Q: A lone tyrosine sits on a loop in this binding site, among helices and strands. What protein does it belong to?

A: The target is a LuxR-family DNA-binding response regulator from Bacillota, possibly just one domain of it, and the binder is a nanobody. Every structure and outcome here is a computed estimate that only experiments could confirm.

Q: I'll number each chain sequentially, with no antibody scheme.

The target sequence is: MNVIIVDDDRLVVSSLNTILETDPEIRVVGSGYSGAEALHLCQRLCPDLLLIDIRMDGLSGIEAAKRLMNQNPKAKYCF

The starting nanobody is: QVQLQESGGGSVQAGGSLKLSCAASGRTSSIKTMGWFRQAPGQDREFVATIKSNGVTDYADSVKGRFTISRDNAKNTGYLQMNSLKPEDTAVYYCAADDVYNAYFPDHYDYWGQGTQVTVSS

Predicted structure:
């Protein structure tokens, strides 16, 4: 299962990278720090699951999630 | 932390091949992503390829099928095999590394080498 992690807090992203790498069925294929980066990463990498913090500044996680679900309706999302 | 040293750059005729190396030293066990970026005069630093410790690779569209990224974990060394080189591949090539599974954004990488020149003559 290919996973992308997005959170504006670099420590959260690093911690989730470490936690998820212990599961052999999970492959982290990219990390990002904004809603705009989440959109770019999902379009290019086409993950099976996106872990995204909906409270991010700028393009909000909620707005990014709406755009992503429209673009990638078969992907799973965890907010 | 981590120090990166590139080698293997040089001049080659179009259609030729080069193999770049990136030797990592320091706290290398924390490295989750190694990557190659390049910069031609007057241009921004451009993504070339990444390899993650979980085996995931990614390539810029302009180099797919011609370049191959690899790593030797025992030597803490990454490699970029560059085949079918074109004059537009002329650039300074930079090795980068990070403690996170990063993708193609250069500002996400904390560790950088000093660069190695690749020149492809027509």
């Amino acid at each position: 299962m290919n996973v992308i992690i997005v959170d504006d807090d670099r420590l959260v992203v690093s911690s989730l990278n470490t936690i998820l790498e212990t599961d052999p069925e999970i492959r982290v294929v990219g990390s990002g720090y904004s809603g705009a980066e989440a959109l770019h990463l999902c379009q290019r990498l086409c993950p099976d699951l996106l872990l995204i913090d909906i409270r991010m500044d700028g393009l909000s996680g909620i707005e990014a999630a709406k755009r992503l679900m429209n673009q990638n309706p078969k992907a799973k999302y965890c907010f | 932390q981590v120090q990166l040293q590139e080698s293997g750059g040089g001049s080659v005729q179009a259609g030729g091949s080069l193999k770049l190396s990136c030797a990592a030293s320091g706290r290398t066990s924390s490295i989750k992503t190694m990557g190659w970026f390049r910069q031609a005069p007057g241009q921004d630093r451009e993504f070339v390829a990444t390899i993650k410790s979980n085996g995931v690779t990614d390539y810029a569209d302009s180099v797919k099928g011609r370049f191959t990224i690899s790593r030797d974990n025992a030597k803490n060394t990454g490699y970029l095999q560059m085949n079918s080189l074109k004059p537009e591949d002329t650039a300074v090539y930079y090795c980068a590394a990070d403690d996170v599974y990063n993708a193609y954004f250069p500002d996400h990488y904390d560790y950088w080498g000093q660069g190695t020149q690749v020149t492809v003559s027509s």

Each trial is compared with the reference, the best design so far. What does Y101T do, in the binder's CDR3?

A: Y101 lies against target N17, E21 and V28 and hydrogen-bonds to E21, while its backbone bonds to N17 and S31. Threonine ranks far worse. The variant has no reliable binding pose, perhaps because so short a side chain cannot fill the ring's place.

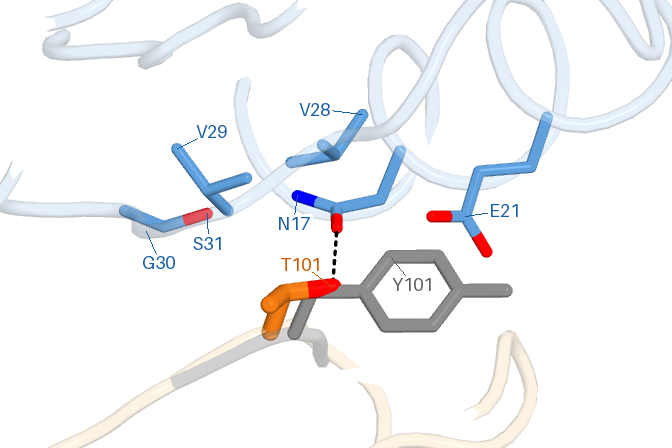
Y101T near target N17, E21, V28 and S31, with the old side chain in gray, the new one in orange and target residues in blue. Dashes in these pictures mark polar contacts in a single prediction; the discussion ignores those that don't recur across predictions.

Q: What about F105L, further along CDR3?

A: F105 rests on target E37 and L41, both in a helix. With leucine the design ranks worse, and its placement becomes uncertain. Leucine is also hydrophobic, so the broad, flat shape of phenylalanine may be what matters.

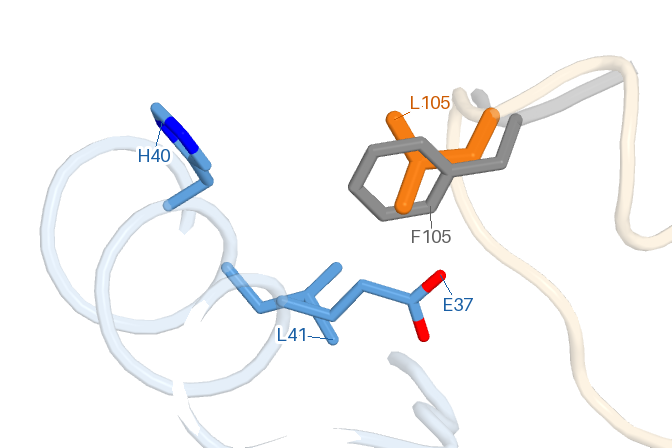
F105L beside target E37, H40 and L41.

Q: And N54Y in CDR2?

A: N54 hydrogen-bonds to the backbone of target V28, in a strand. The predicted effect is positive, so this becomes the reference. Tyrosine keeps that bond and also lies against target R27, whose long side chain is a good partner for an aromatic ring. This seems to outweigh the loss of contact between binder V56 and target V29, and between binder Y101 and target N17.

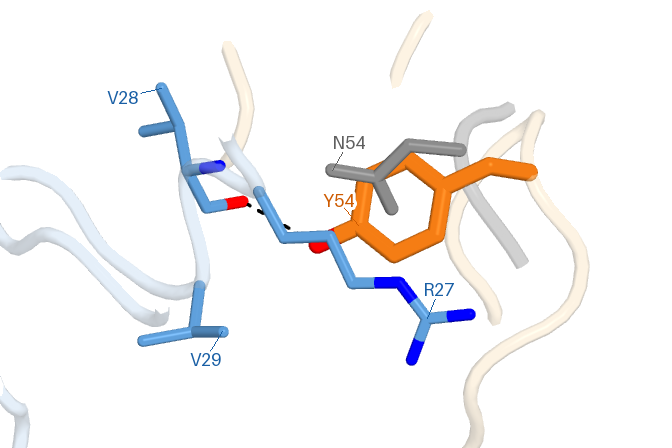
N54Y with target R27, V28 and V29.

Q: What happens if that position changes again, with Y54I?

A: The tyrosine touches target R27 and bonds to the V28 backbone. Isoleucine is computed to be strongly unfavorable, and no dependable pose emerges. Its side chain cannot hydrogen-bond, which both asparagine and tyrosine can, and that may explain the drop.

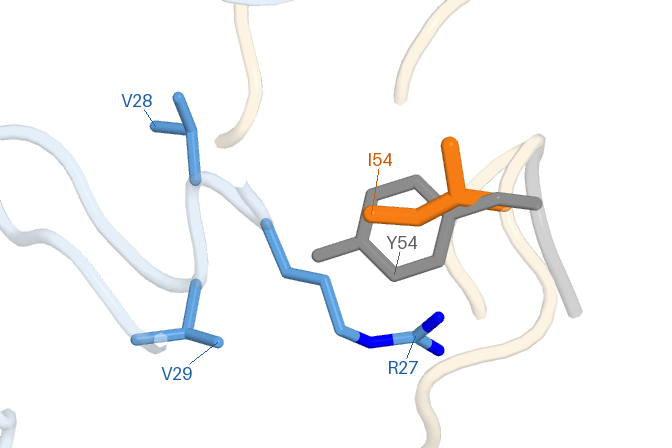
Y54I alongside target R27, V28 and V29.

Q: How does Y101R fare?

A: In this reference Y101 contacts target E21 and V28, with its hydrogen bonds intact. Arginine ranks far worse, and the complex cannot be modelled with confidence. Although arginine could in principle pair with E21, length and charge apparently cannot replace the ring.

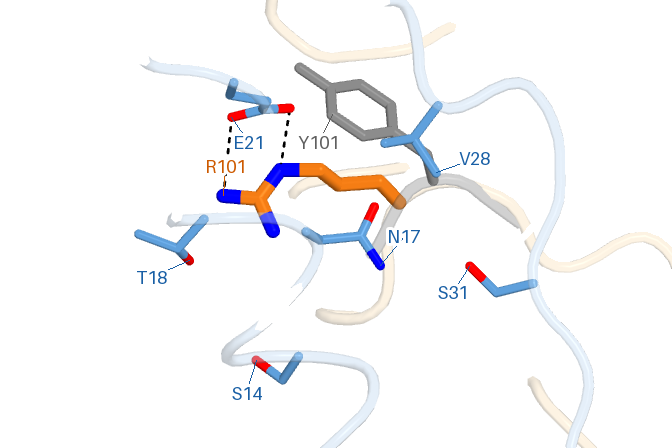
Y101R among target N17, E21, V28 and S31.

Q: What does H108Y do in CDR3?

A: H108 leans on the target's loop tyrosine, Y33, and hydrogen-bonds to E37. The variant is predicted to bind much more weakly. The new tyrosine keeps both interactions, presses against E37 and adds a bond from its backbone to target R10, but binder Y101 loses its hold on target E21. The larger ring may shift CDR3 at the expense of other contacts.

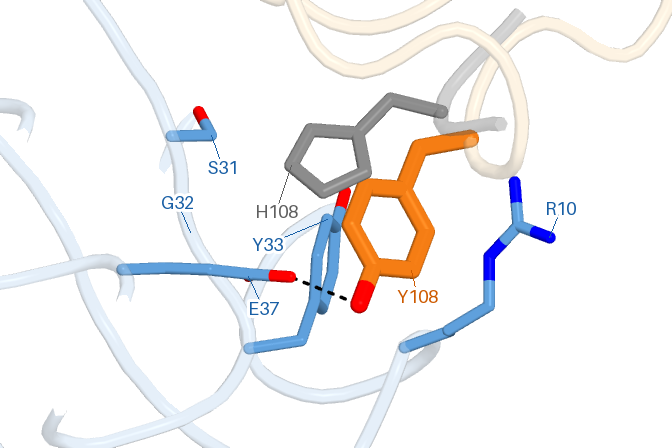
H108Y near target R10, Y33 and E37.

Q: And Y104D, in the same loop?

A: Y104 lies over target L41 and R44 and bonds to the backbone of H40 and L41. Aspartate ranks better and is carried forward with Y54. It forms a salt bridge with R44, hydrogen-bonds to H40 and fits against both, while binder F105 gains contact with H40. A negative charge probably suits this basic stretch of helix better than a large ring does.

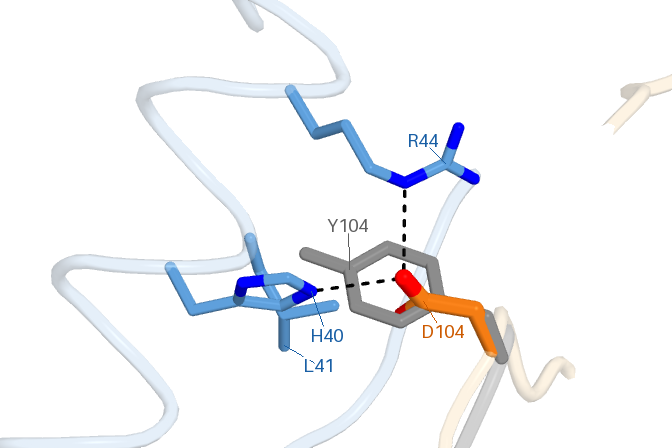
Y104D facing target H40, L41 and R44.

Q: What follows from D104L?

A: D104 engages target H40 and R44 through polar bonds and close contact. The predicted effect is negative. Leucine still touches R44 but can make neither the salt bridge nor the hydrogen bond. A salt bridge gained between binder D110 and target R10 apparently does not compensate.

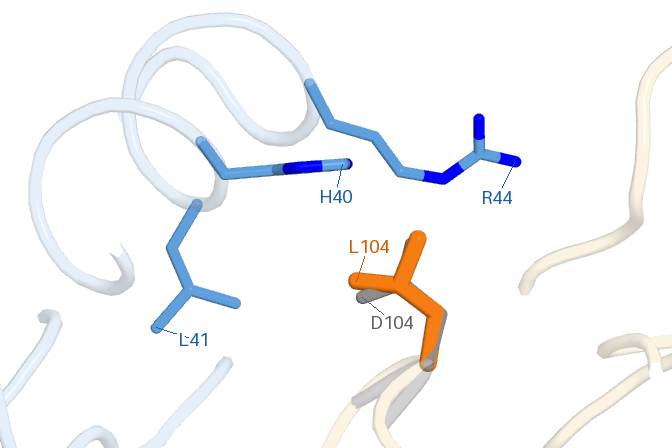
D104L with target H40, L41 and R44.

Q: What about its neighbor, with A103P?

A: A103 only grazes target V29, L41 and L45. Proline is computed to be highly unfavorable. It contacts L41, and binder H108 settles against target E37, but binder K52 loses a hydrogen bond to the V29 backbone and Y101 no longer lies against E21. Proline's rigid backbone may distort the loop, with effects well beyond its own position.

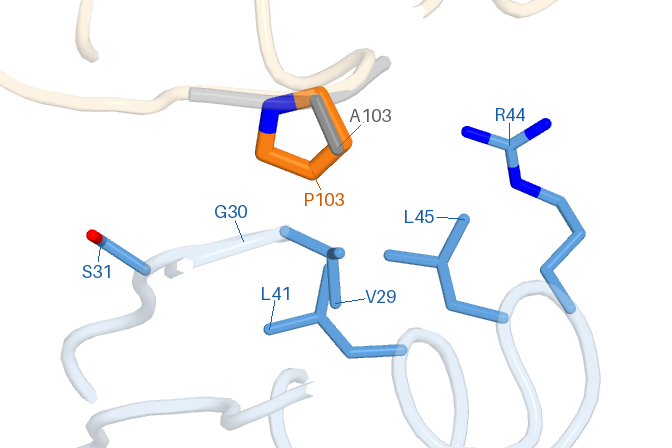
A103P near target V29, L41 and L45.

Q: How does N102H compare?

A: Binder N102 makes only faint contact with target V29, S31 and Y33. With histidine the design is predicted to bind more tightly, so H102 joins Y54 and D104 in the reference. Its ring rests against Y33, and no other contact changes. It likely gains by covering an aromatic surface that asparagine hardly used.

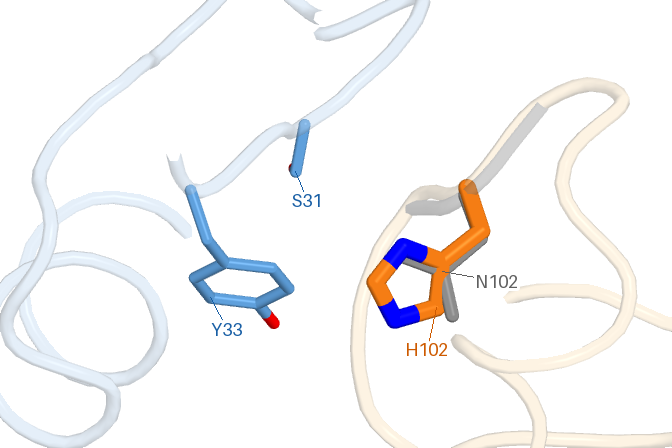
N102H beside target S31 and Y33.

Q: What does Y101T do in this new background?

A: Y101 still holds target E21 and V28 with its side chain, and N17 and S31 with its backbone. Again threonine ranks far worse. This time there is a pose to inspect: the backbone bonds survive and threonine touches V28 and V29, but it does not reach E21. Binder K32 gains contact with E21, to little apparent benefit. This suggests that the backbone bonds are not enough without tyrosine's ring and hydroxyl.

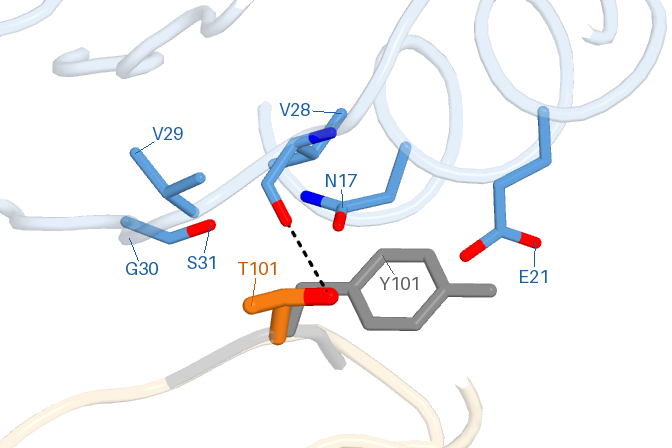
Y101T with target N17, E21, V28, V29 and S31.

Q: Back in CDR2, what about K52N?

A: K52 lies along target V29. The substitution has a negative predicted effect. Asparagine merely brushes V28 and V29, though binder Y54 picks up contact with V28. Lysine's long hydrocarbon stem probably covers the valine in a way that a short polar side chain cannot.

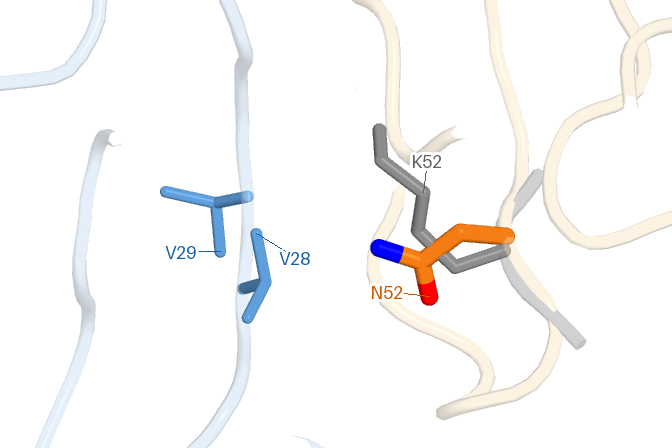
K52N near target V28 and V29.

Q: And D104G?

A: The aspartate pairs with target R44 and bonds to H40. Glycine is predicted to bind far more weakly. It makes no lasting contact with the target, even though binder D61 now forms a salt bridge with R44. Losing the side chain presumably costs both charge and packing, and may loosen the loop too.

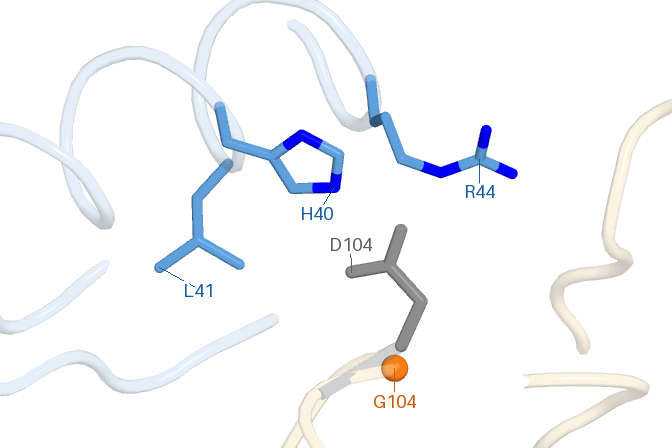
D104G opposite target H40, L41 and R44.

Q: How does H108L turn out?

A: H108 sits against target Y33 and hydrogen-bonds to E37. Leucine ranks much worse. It touches both residues but cannot make the hydrogen bond, and binder Y101 loses its packing against target E21. Binder D107 is no longer close to the like-charged E37, yet any relief seems too small to offset those losses.

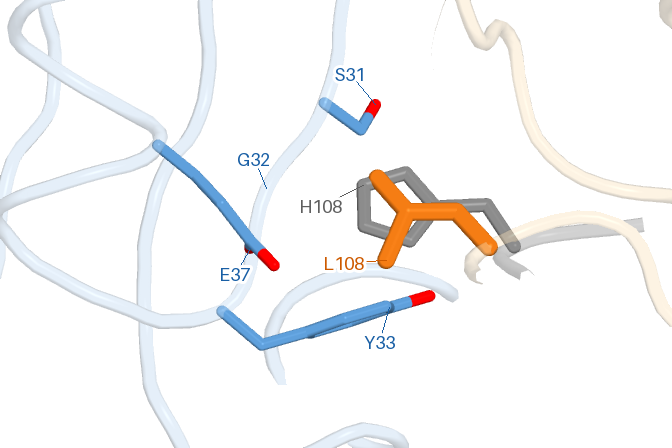
H108L next to target Y33 and E37.

Q: What about D104A?

A: This again replaces the partner of target H40 and R44, and it is computed to be very unfavorable. Alanine scarcely reaches R44, and the same changes at binder Y101 and D107 appear as with H108L. Since glycine also does badly, extra loop flexibility is unlikely to be the whole explanation. Leucine, which keeps some packing, suffers less than either.

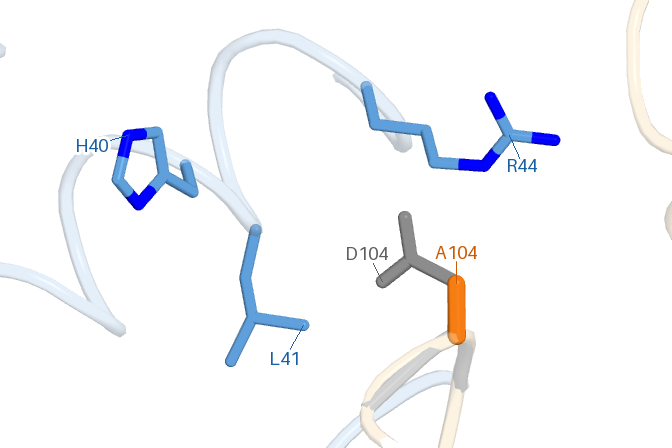
D104A near target H40, L41 and R44.

Q: What does V100Q do, earlier in CDR3?

A: V100 rests against S14 in a target helix. Glutamine ranks worse, although it keeps that contact, adds a hydrogen bond to S14 and reaches target N17. The contacts do not explain this result.

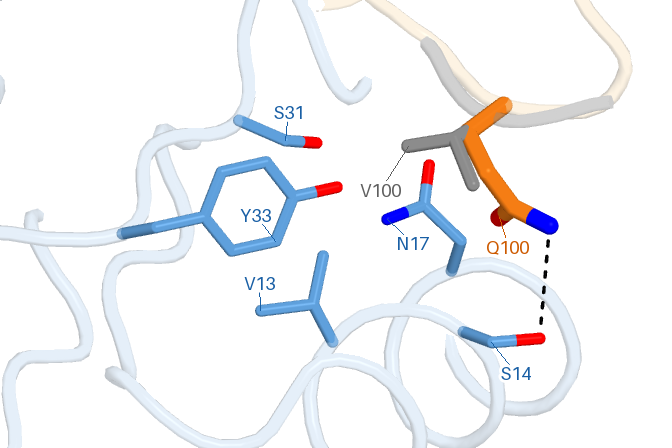
V100Q with target S14 and N17.

Q: And H108M?

A: Histidine supplies the contact with target Y33 and the hydrogen bond to E37. For methionine the predicted effect is strongly negative. It spreads over G32, Y33 and E37 without that bond. Tyrosine keeps the bond and also ranks far worse, so the position seems to need histidine's compact shape as well as its polarity.

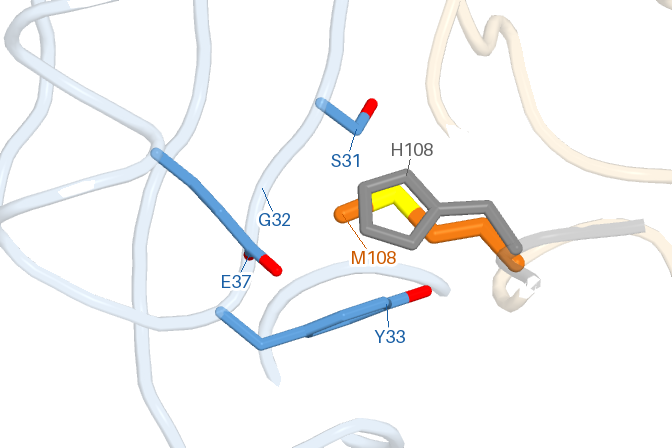
H108M against target G32, Y33 and E37.

Q: How does A103T fare?

A: The alanine is just within reach of target V29, L41 and L45. Threonine is predicted to bind more weakly, despite making firmer contact with L45. As with proline, added contact brings no benefit. There may be little room here, or the loop may prefer alanine's backbone shape.

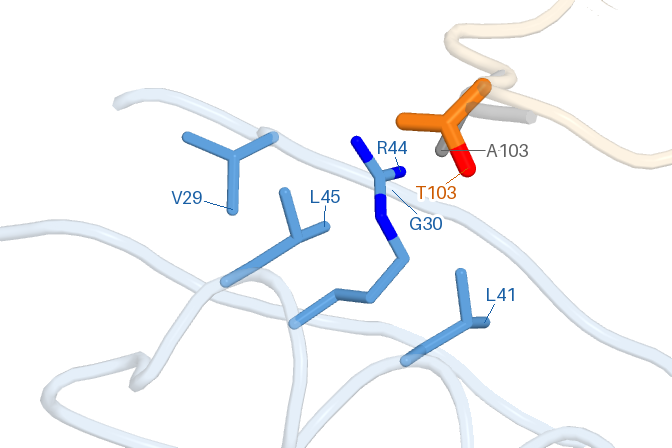
A103T among target V29, L41 and L45.

Q: What happens with F105P?

A: F105 now covers target E37, H40 and L41. Proline ranks far worse and leaves no trustworthy pose from which to read contacts. Like leucine it lacks the aromatic face, and it may also bend the backbone next to binder D104.

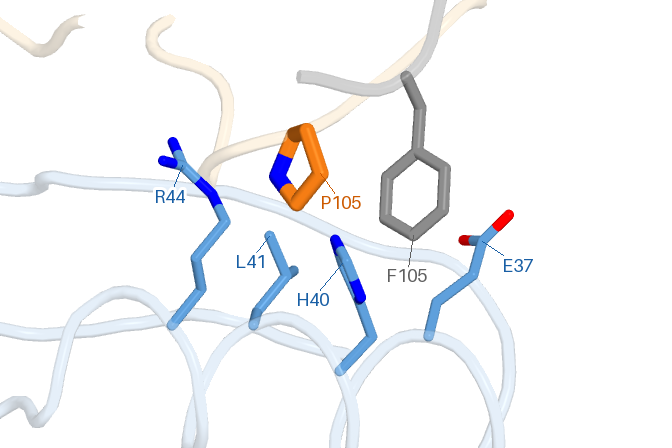
F105P laid onto the earlier design's pose, with target E37, H40, L41 and R44.

Q: Which design is best overall?

A: It is N54Y+N102H+Y104D, which ranks far better than the start and has a confidently predicted interface.

Its sequence is: QVQLQESGGGSVQAGGSLKLSCAASGRTSSIKTMGWFRQAPGQDREFVATIKSYGVTDYADSVKGRFTISRDNAKNTGYLQMNSLKPEDTAVYYCAADDVYHADFPDHYDYWGQGTQVTVSS

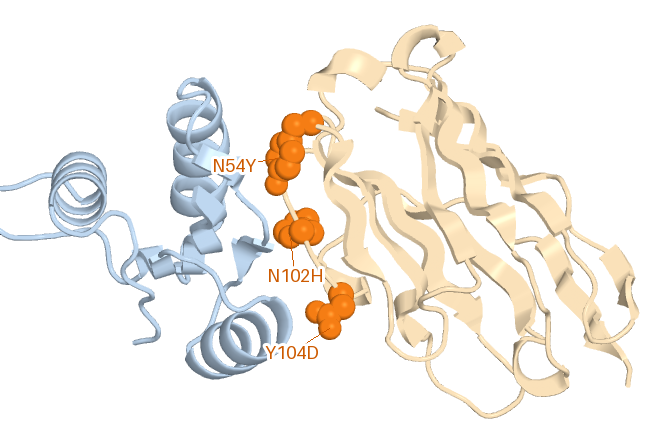
The whole final complex, with the target in pale blue, the binder in pale orange and the side chains that differ from the start as orange spheres.

Q: So what does this target want from a binder?

A: The predictions favor an interface carried mainly by CDR3. Binder Y101 spans target E21 and V28 while its backbone bonds to N17 and S31. An acidic side chain at 104 meets target H40 and R44, with the aromatic F105 beside it over E37, H40 and L41. Histidines at 102 and 108 contact target Y33, and H108 also bonds to E37.

In CDR2, they favor a hydrogen-bonding aromatic at 54, against target R27 and the V28 backbone, and a long side chain at 52 over V29. The salt bridges from binder K32 to target E21 and from binder D58 to target R44 are present in both the starting and final designs, but no trial tests them.

The predictions argue against replacing Y101, F105 or H108 with the alternatives tried, removing the charge at 104, or putting proline at 103 or 105. Compact residues do best among those tried at 100 and 103. More contacts at one position do not ensure a better design, especially when Y101 loses its hold on target E21.